Student: The target is a 4Fe-4S Wbl-type domain-containing protein from Bifidobacterium, and the binder is a 64-residue minibinder.

The target sequence is MTAQAPCAKIARRDPDLADRMWATITVGDREVVDAEKRALGRRVCATCPLRTTCIADSLVGGWKDRNLIGGLDYRRRTVLSKLVCRDLGITARQLHDVPAQRVSDWLERHPVWADRIRLADSSDWRQRKRLQRRKRERLSVAPSFTDATSVPPAIQGVLF

The starting design is SIEELKRRLERIAEDMRRRGLIEGYQVYRKGDIVVVYLFIPHSYVVLKIRNGRVVKSYRIPWGR

Co-folded model of the target and the binder:
Amino acid sequence: MTAQAPCAKIARRDPDLADRMWATITVGDREVVDAEKRALGRRVCATCPLRTTCIADSLVGGWKDRNLIGGLDYRRRTVLSKLVCRDLGITARQLHDVPAQRVSDWLERHPVWADRIRLADSSDWRQRKRLQRRKRERLSVAPSFTDATSVPPAIQGVLF
Amino acid sequence: SIEELKRRLERIAEDMRRRGLIEGYQVYRKGDIVVVYLFIPHSYVVLKIRNGRVVKSYRIPWGR
Repeated sequence: MTAQAPCAKIARRDPDLADRMWATITVGDREVVDAEKRALGRRVCATCPLRTTCIADSLVGGWKDRNLIGGLDYRRRTVLSKLVCRDLGITARQLHDVPAQRVSDWLERHPVWADRIRLADSSDWRQRKRLQRRKRERLSVAPSFTDATSVPPAIQGVLF
Repeated sequence: SIEELKRRLERIAEDMRRRGLIEGYQVYRKGDIVVVYLFIPHSYVVLKIRNGRVVKSYRIPWGR
């Protein structure tokens, strides 16, 4: 058996808890984030030896879901992808063609990436706050729900 | 019925496990949906199924 990541270990024993820690819970027709359990998920990922690999996979894959991957939600992964693209001298479209290992190596060679996304995220947060005030004068457009994750083709084919 | 769907998905997942397509699985009911976890090397896949349709799916990676 492949060495288990902490998130998979928890998911095997308590999948409802894992949903709350890294994904969303279903309430009626909506998917809702459990903020308290998400904090636990972030702490687990912060010490995971596979963290940079998970983050890299999500960046090259362009995943848009609201899940925590490597302890990062979608907004933080978006900020990080911009920093990676800038430092690699590529566009966001080109990132999908970059080997995940190259991104993982970048993350390990630049351990301040967490501080960099935190700083960039703060600046982006202030801009979004100003835009949200302007939108309160009009009804906000419903956020785009991205179910970017599909069942891997090999597994989907066996299920159906 | 939802319990019948759950049992069917368990049979399918067990067959997948026996065939080596997955390492393990969890299938459980939550309200009117059935949630399926499929454990594969370096990730797990989650399916949420309502009325025989996949209404949500995602993958949590942990490696390559």

Where is the site?

Tutor: It spans the target's helical residues from Cys7 to Trp22, the strands and loops just after them, a patch around Trp63, and the C-terminal stretch. All structures and effects here are computed predictions of the interface, not measurements.

Student: What does Phe39Asp + Pro61Trp do to the binder?

Tutor: Predicted affinity falls sharply. In the starting binder, Phe39 on strand 2 rests against the target's Ala11 and Arg12, and Pro61 on strand 4 against its Cys54, Trp63 and Ile69. The mutant cannot be placed reliably; added charge and bulk may spoil those fits.

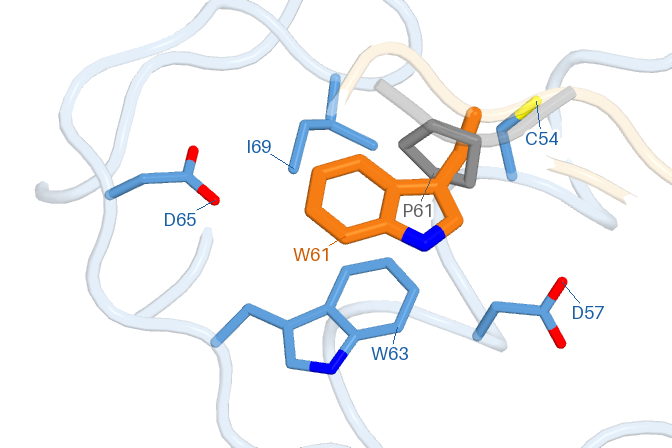
Pro61Trp, with the old side chain gray, the new one orange, and target residues including Cys54, Trp63 and Ile69 blue. Throughout, dashed lines are the polar contacts of just the one model drawn; the text follows the consensus of the predictions, so the two can differ.

Student: And Leu21Trp + Tyr37His + Phe39Ser?

Tutor: This is predicted to impair binding severely. The binder's loop residue Leu21 has no steady partner, but its Tyr37 touches target Ala11 and hydrogen-bonds to target Pro15 and Asp19. No dependable pose emerges, perhaps because smaller residues at 37 and 39 cover too little surface.

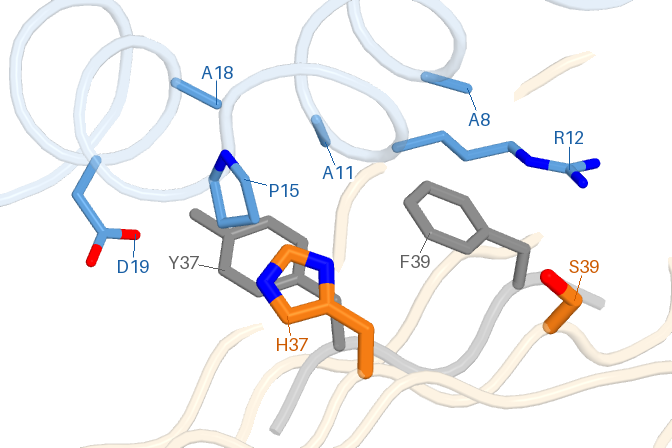
Tyr37His + Phe39Ser near the target's Ala11, Arg12, Pro15 and Asp19.

Student: What about Glu23Tyr + Val35Lys + Leu47Glu?

Tutor: Predicted affinity falls. Originally, binder Glu23 forms a salt bridge with target Arg12, binder Leu47 touches target Val151, and binder Val35 has no lasting contact. The mutant's placement is uncertain, though glutamate seems a poor partner for valine.

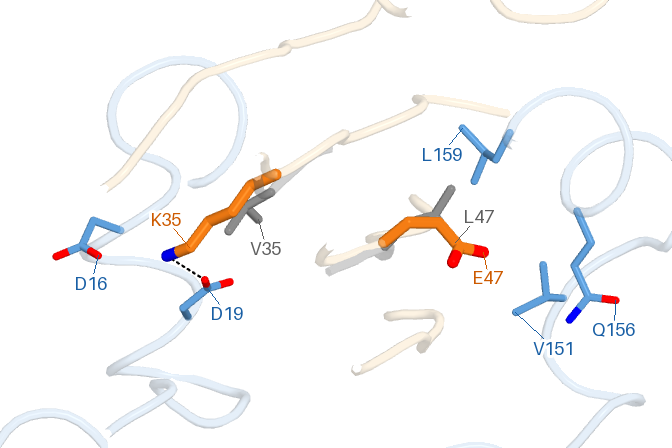
Val35Lys + Leu47Glu with the target's Asp16, Asp19 and Val151.

Student: How does Leu21Ile + Tyr44Phe fare?

Tutor: It is predicted to diminish binding. Tyr44, on the binder's strand 3, lies against the target's Cys7, Ala8 and Ala11. Both mutations are conservative, and without a trustworthy pose the contacts cannot explain the loss.

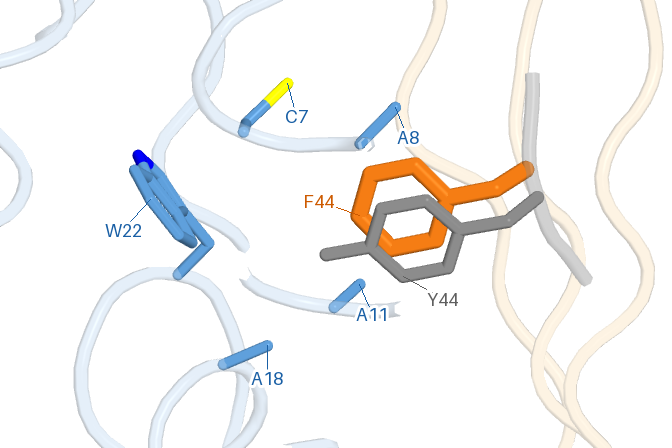
Tyr44Phe beside the target's Cys7, Ala8 and Ala11.

Student: And Ile33Leu?

Tutor: Predicted affinity rises, making this the best design so far and the base for what follows. On strand 2, either side chain touches target Thr26, while binder Lys48 loses its salt bridge to target Glu31. Leucine's shape may fit better, but the contacts show no clear reason.

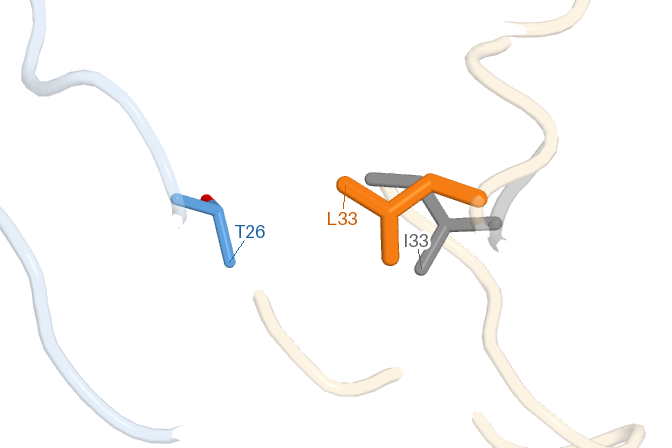
Ile33Leu beside the target's Thr26.

Student: What happens with Lys56Leu + Arg64Lys?

Tutor: Predicted affinity falls steeply. Beforehand, the binder's Lys56 touches target Glu31 and Ser144, and its terminal Arg64 pairs with target Asp57. The mutant has no reliable pose; leucine may be ill suited to such polar neighbours.

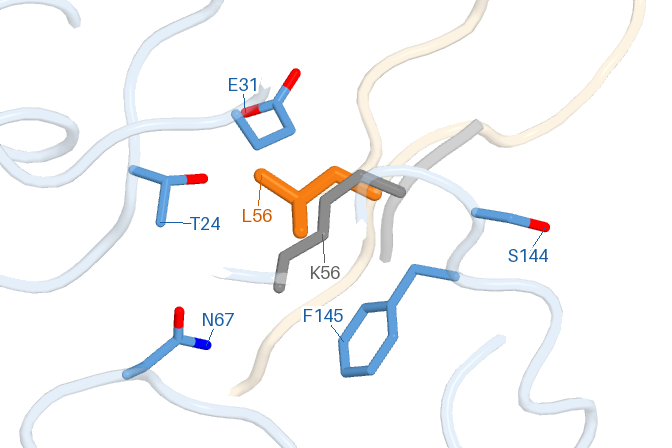
Lys56Leu near the target's Glu31 and Ser144.

Student: And Lys56His + Arg59Glu + Trp62Phe?

Tutor: Predicted affinity is essentially unchanged, so the mutant is set aside. Binder position 56 keeps target Glu31 but loses Ser144, and 59 touches target Trp63 with either charge. In the binder's end loop, Phe62 retains the target's Ala5 and Ala8, trading Leu50 for Thr2 and Cys7.

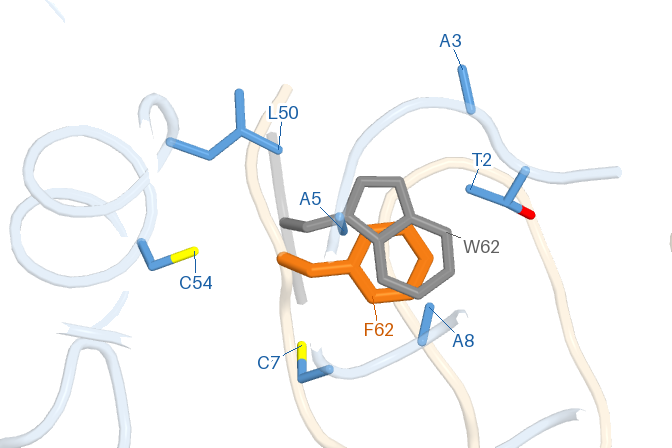
Trp62Phe among the target's Thr2, Ala5, Cys7, Ala8 and Leu50.

Student: What about Pro41Asn + Pro61Ile?

Tutor: That is predicted to diminish binding greatly. The binder's Pro41 sits in a loop without steady target contact, whereas its Pro61 meets target Trp63 and Ile69. The new arrangement is unresolved; either proline may help hold the backbone in shape.

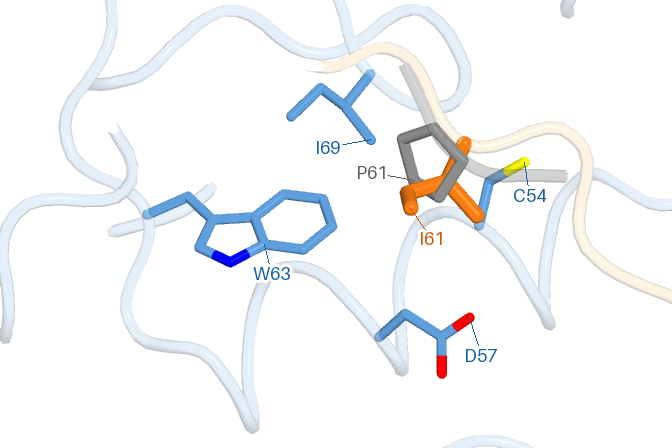
Pro61Ile near the target's Trp63 and Ile69.

Student: And Arg8Pro + Phe39Leu + Lys56Gln?

Tutor: Predicted affinity falls a long way. Binder Arg8 only grazes target Val158, but proline could disrupt its helix. The binder also gives up the ring facing target Ala11 and the charge near target Glu31. With no credible pose, the cause stays open.

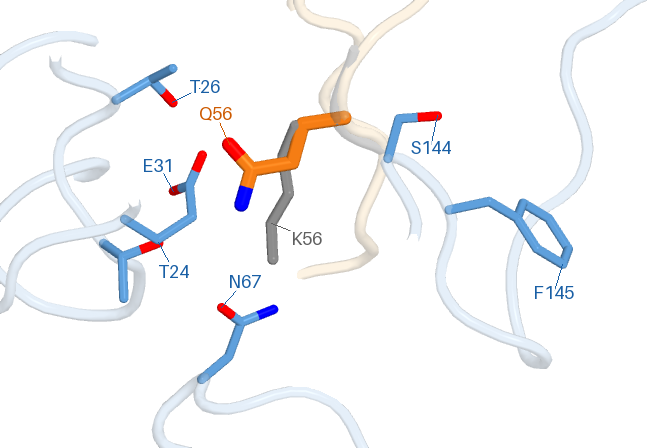
Lys56Gln, laid onto the earlier design's pose, near the target's Glu31 and Ser144.

Student: How about Leu47Tyr + Lys56His + Trp62Phe?

Tutor: This is predicted to boost binding, and all three carry forward. On strand 3, Leu47 touches the target's Val151 and Ile155; Tyr47 meets its Val151 and Pro152 and hydrogen-bonds to its Ser150 backbone. Binder His56 keeps target Glu31, binder Phe62 keeps target Ala5 and Ala8, and binder Lys48 regains its lost salt bridge. Since Lys56His + Trp62Phe made no difference alongside Arg59Glu, tyrosine is a plausible contributor, though it is not isolated.

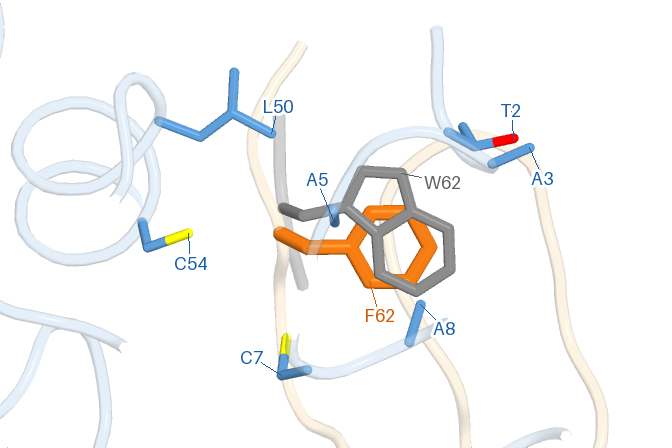
Trp62Phe near the target's Ala5, Ala8 and Leu50.

Student: What does Gln26Val + Ile40Tyr do?

Tutor: Predicted affinity rises, and both join the best design so far. Binder position 26 loses a hydrogen bond to the target's Arg12 backbone but stays against its Arg12 and Pro15. Position 40, previously without a steady partner, now brushes target Pro152. Valine may favor strand 1's shape, but the contacts don't settle it.

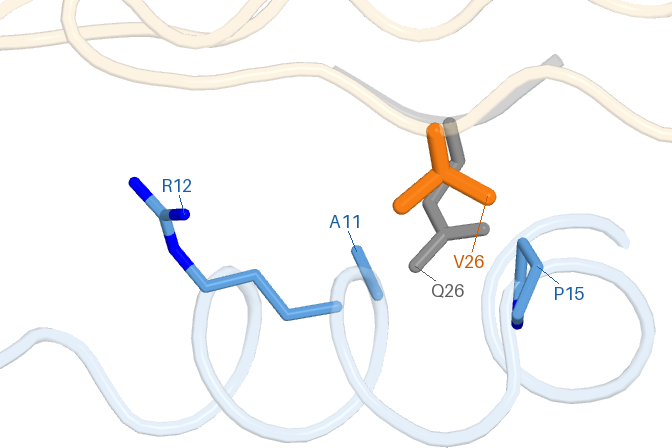
Gln26Val beside the target's Arg12 and Pro15.

Student: And Tyr47Leu + His56Glu?

Tutor: The pair is predicted to impair binding. Binder Leu47 regains the target's Ile155 but loses its Thr149, Pro152 and the Ser150 hydrogen bond. Binder Glu56 leaves target Glu31, possibly through charge repulsion. Either could matter.

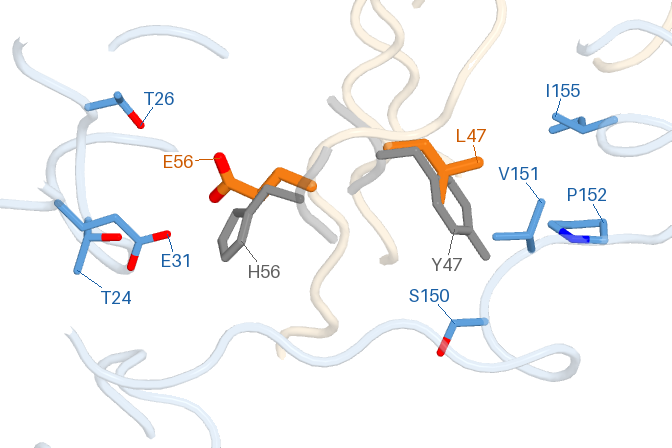
Tyr47Leu + His56Glu with the target's Glu31, Ser150, Val151 and Pro152.

Student: What about Phe39Tyr alone?

Tutor: Predicted affinity falls sharply. The ring still lies on the target's Ala11 and Arg12 and even gains hydrogen bonds to their backbone, so the contacts don't explain it. Perhaps burying the hydroxyl costs more than those bonds repay.

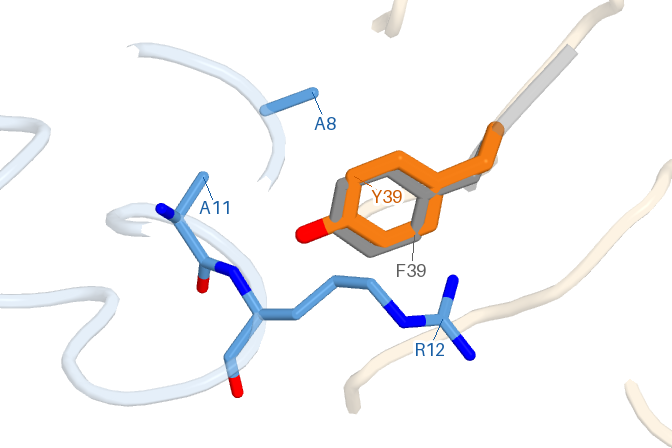
Phe39Tyr beside the target's Ala8, Ala11 and Arg12.

Student: And Leu5Met + Tyr58Arg?

Tutor: It is predicted to impair binding heavily. In the binder's helix, position 5 loses target Val158. On strand 4, position 58 stays against target Ala23 and Asn67, and its hydrogen bond to target Asp19 becomes a salt bridge. That charge pair apparently cannot offset losing the ring or the helix contact.

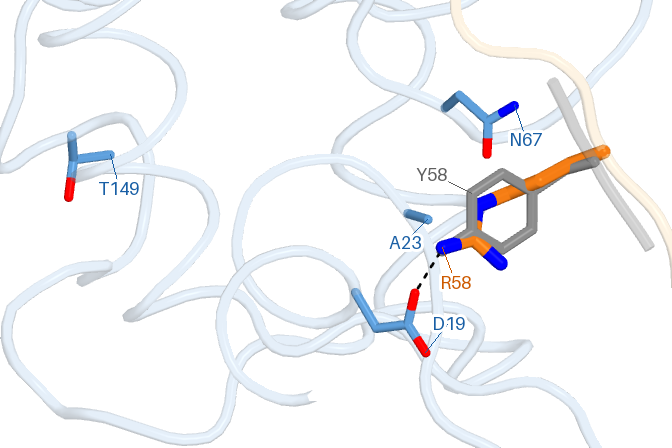
Tyr58Arg near the target's Asp19, Ala23 and Asn67.

Student: How does Tyr37Arg + Phe39Tyr fare?

Tutor: Predicted affinity falls far. Binder Arg37 gains a salt bridge to the target's Asp19 but loses the hydrogen bond to its Pro15 backbone, and neither mutated side chain now packs against target Ala11. Phe39Tyr is costly alone, so arginine's share is unclear.

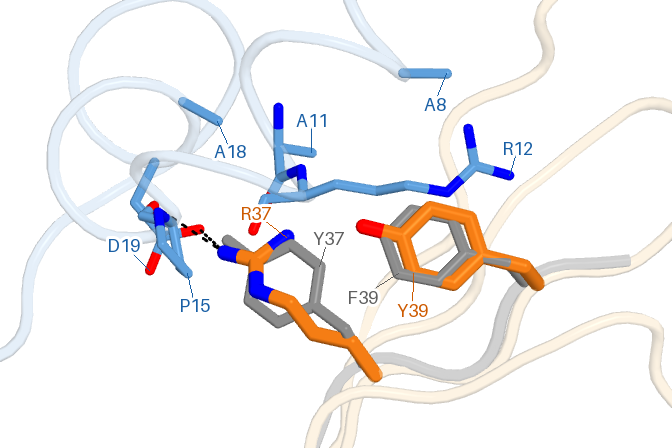
Tyr37Arg + Phe39Tyr near the target's Ala11, Arg12, Pro15 and Asp19.

Student: What happens with Leu9Val + Leu38Tyr + Lys48Arg?

Tutor: This is predicted to diminish binding substantially. Binder position 9 loses target Ile155 and Val158, and position 38 now merely skims Ile155. Binder Arg48 keeps the salt bridges to target Asp19 and Glu31 but drops the hydrogen bond to Thr26. Weaker hydrophobic packing is one plausible cause.

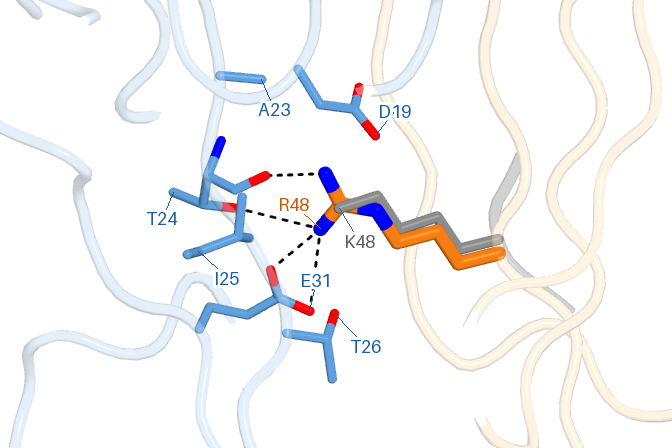
Lys48Arg among the target's Asp19, Thr24, Thr26 and Glu31.

Student: And Arg8Phe + Tyr44Ile + Val54Gln?

Tutor: Predicted affinity falls steeply. Binder position 8 still touches target Val158, and 54 settles against target Leu159, which it only grazed before. Binder Ile44 keeps the target's Cys7 and Ala8 but misses Ala11, so the ring's reach may matter.

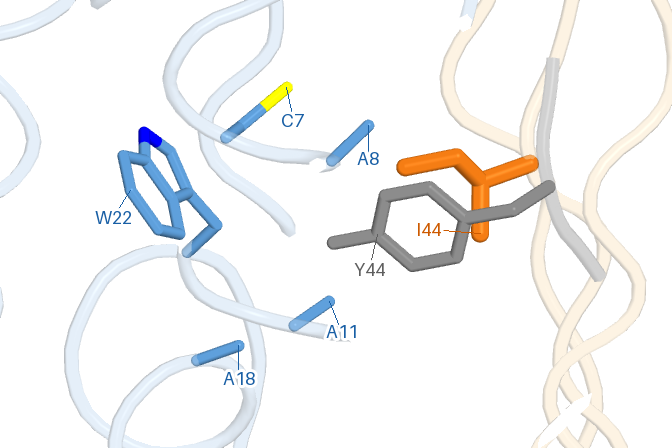
Tyr44Ile beside the target's Cys7, Ala8 and Ala11.

Student: Which design comes out best overall?

Tutor: The one carrying Gln26Val + Ile33Leu + Ile40Tyr + Leu47Tyr + Lys56His + Trp62Phe. Its predicted affinity is far above the start's, and its interface is modelled with confidence.

Its sequence is SIEELKRRLERIAEDMRRRGLIEGYVVYRKGDLVVVYLFYPHSYVVYKIRNGRVVHSYRIPFGR

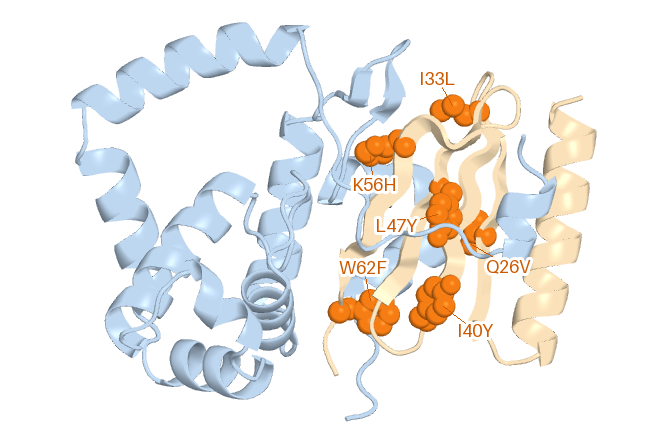
The final complex, target pale blue and binder pale orange, with side chains that differ from the start as orange spheres.

Student: So what does this target want from a binder?

Tutor: The predictions favor aromatic rings against the target's N-terminal helical region: the binder's Tyr37, Tyr44, Phe62 and Phe39, the last without a hydroxyl. They prefer leucine to isoleucine at 33, beside target Thr26.

Along the target's C-terminal stretch, they favor the binder's hydrogen-bonding Tyr47 and its leucines at 5, 9 and 38. Near the target's acidic Asp19 and Glu31, they favor binder Lys48, His56 and Tyr58, and against target Trp63, the compact Pro61.

They argue against acids at binder positions 47 and 56, proline within the helix, and trading interface rings for charges, since a new salt bridge or hydrogen bond need not raise predicted affinity. Only positions 33 and 39 are tested alone, so the other preferences are inferred from combined mutations and modelled contacts.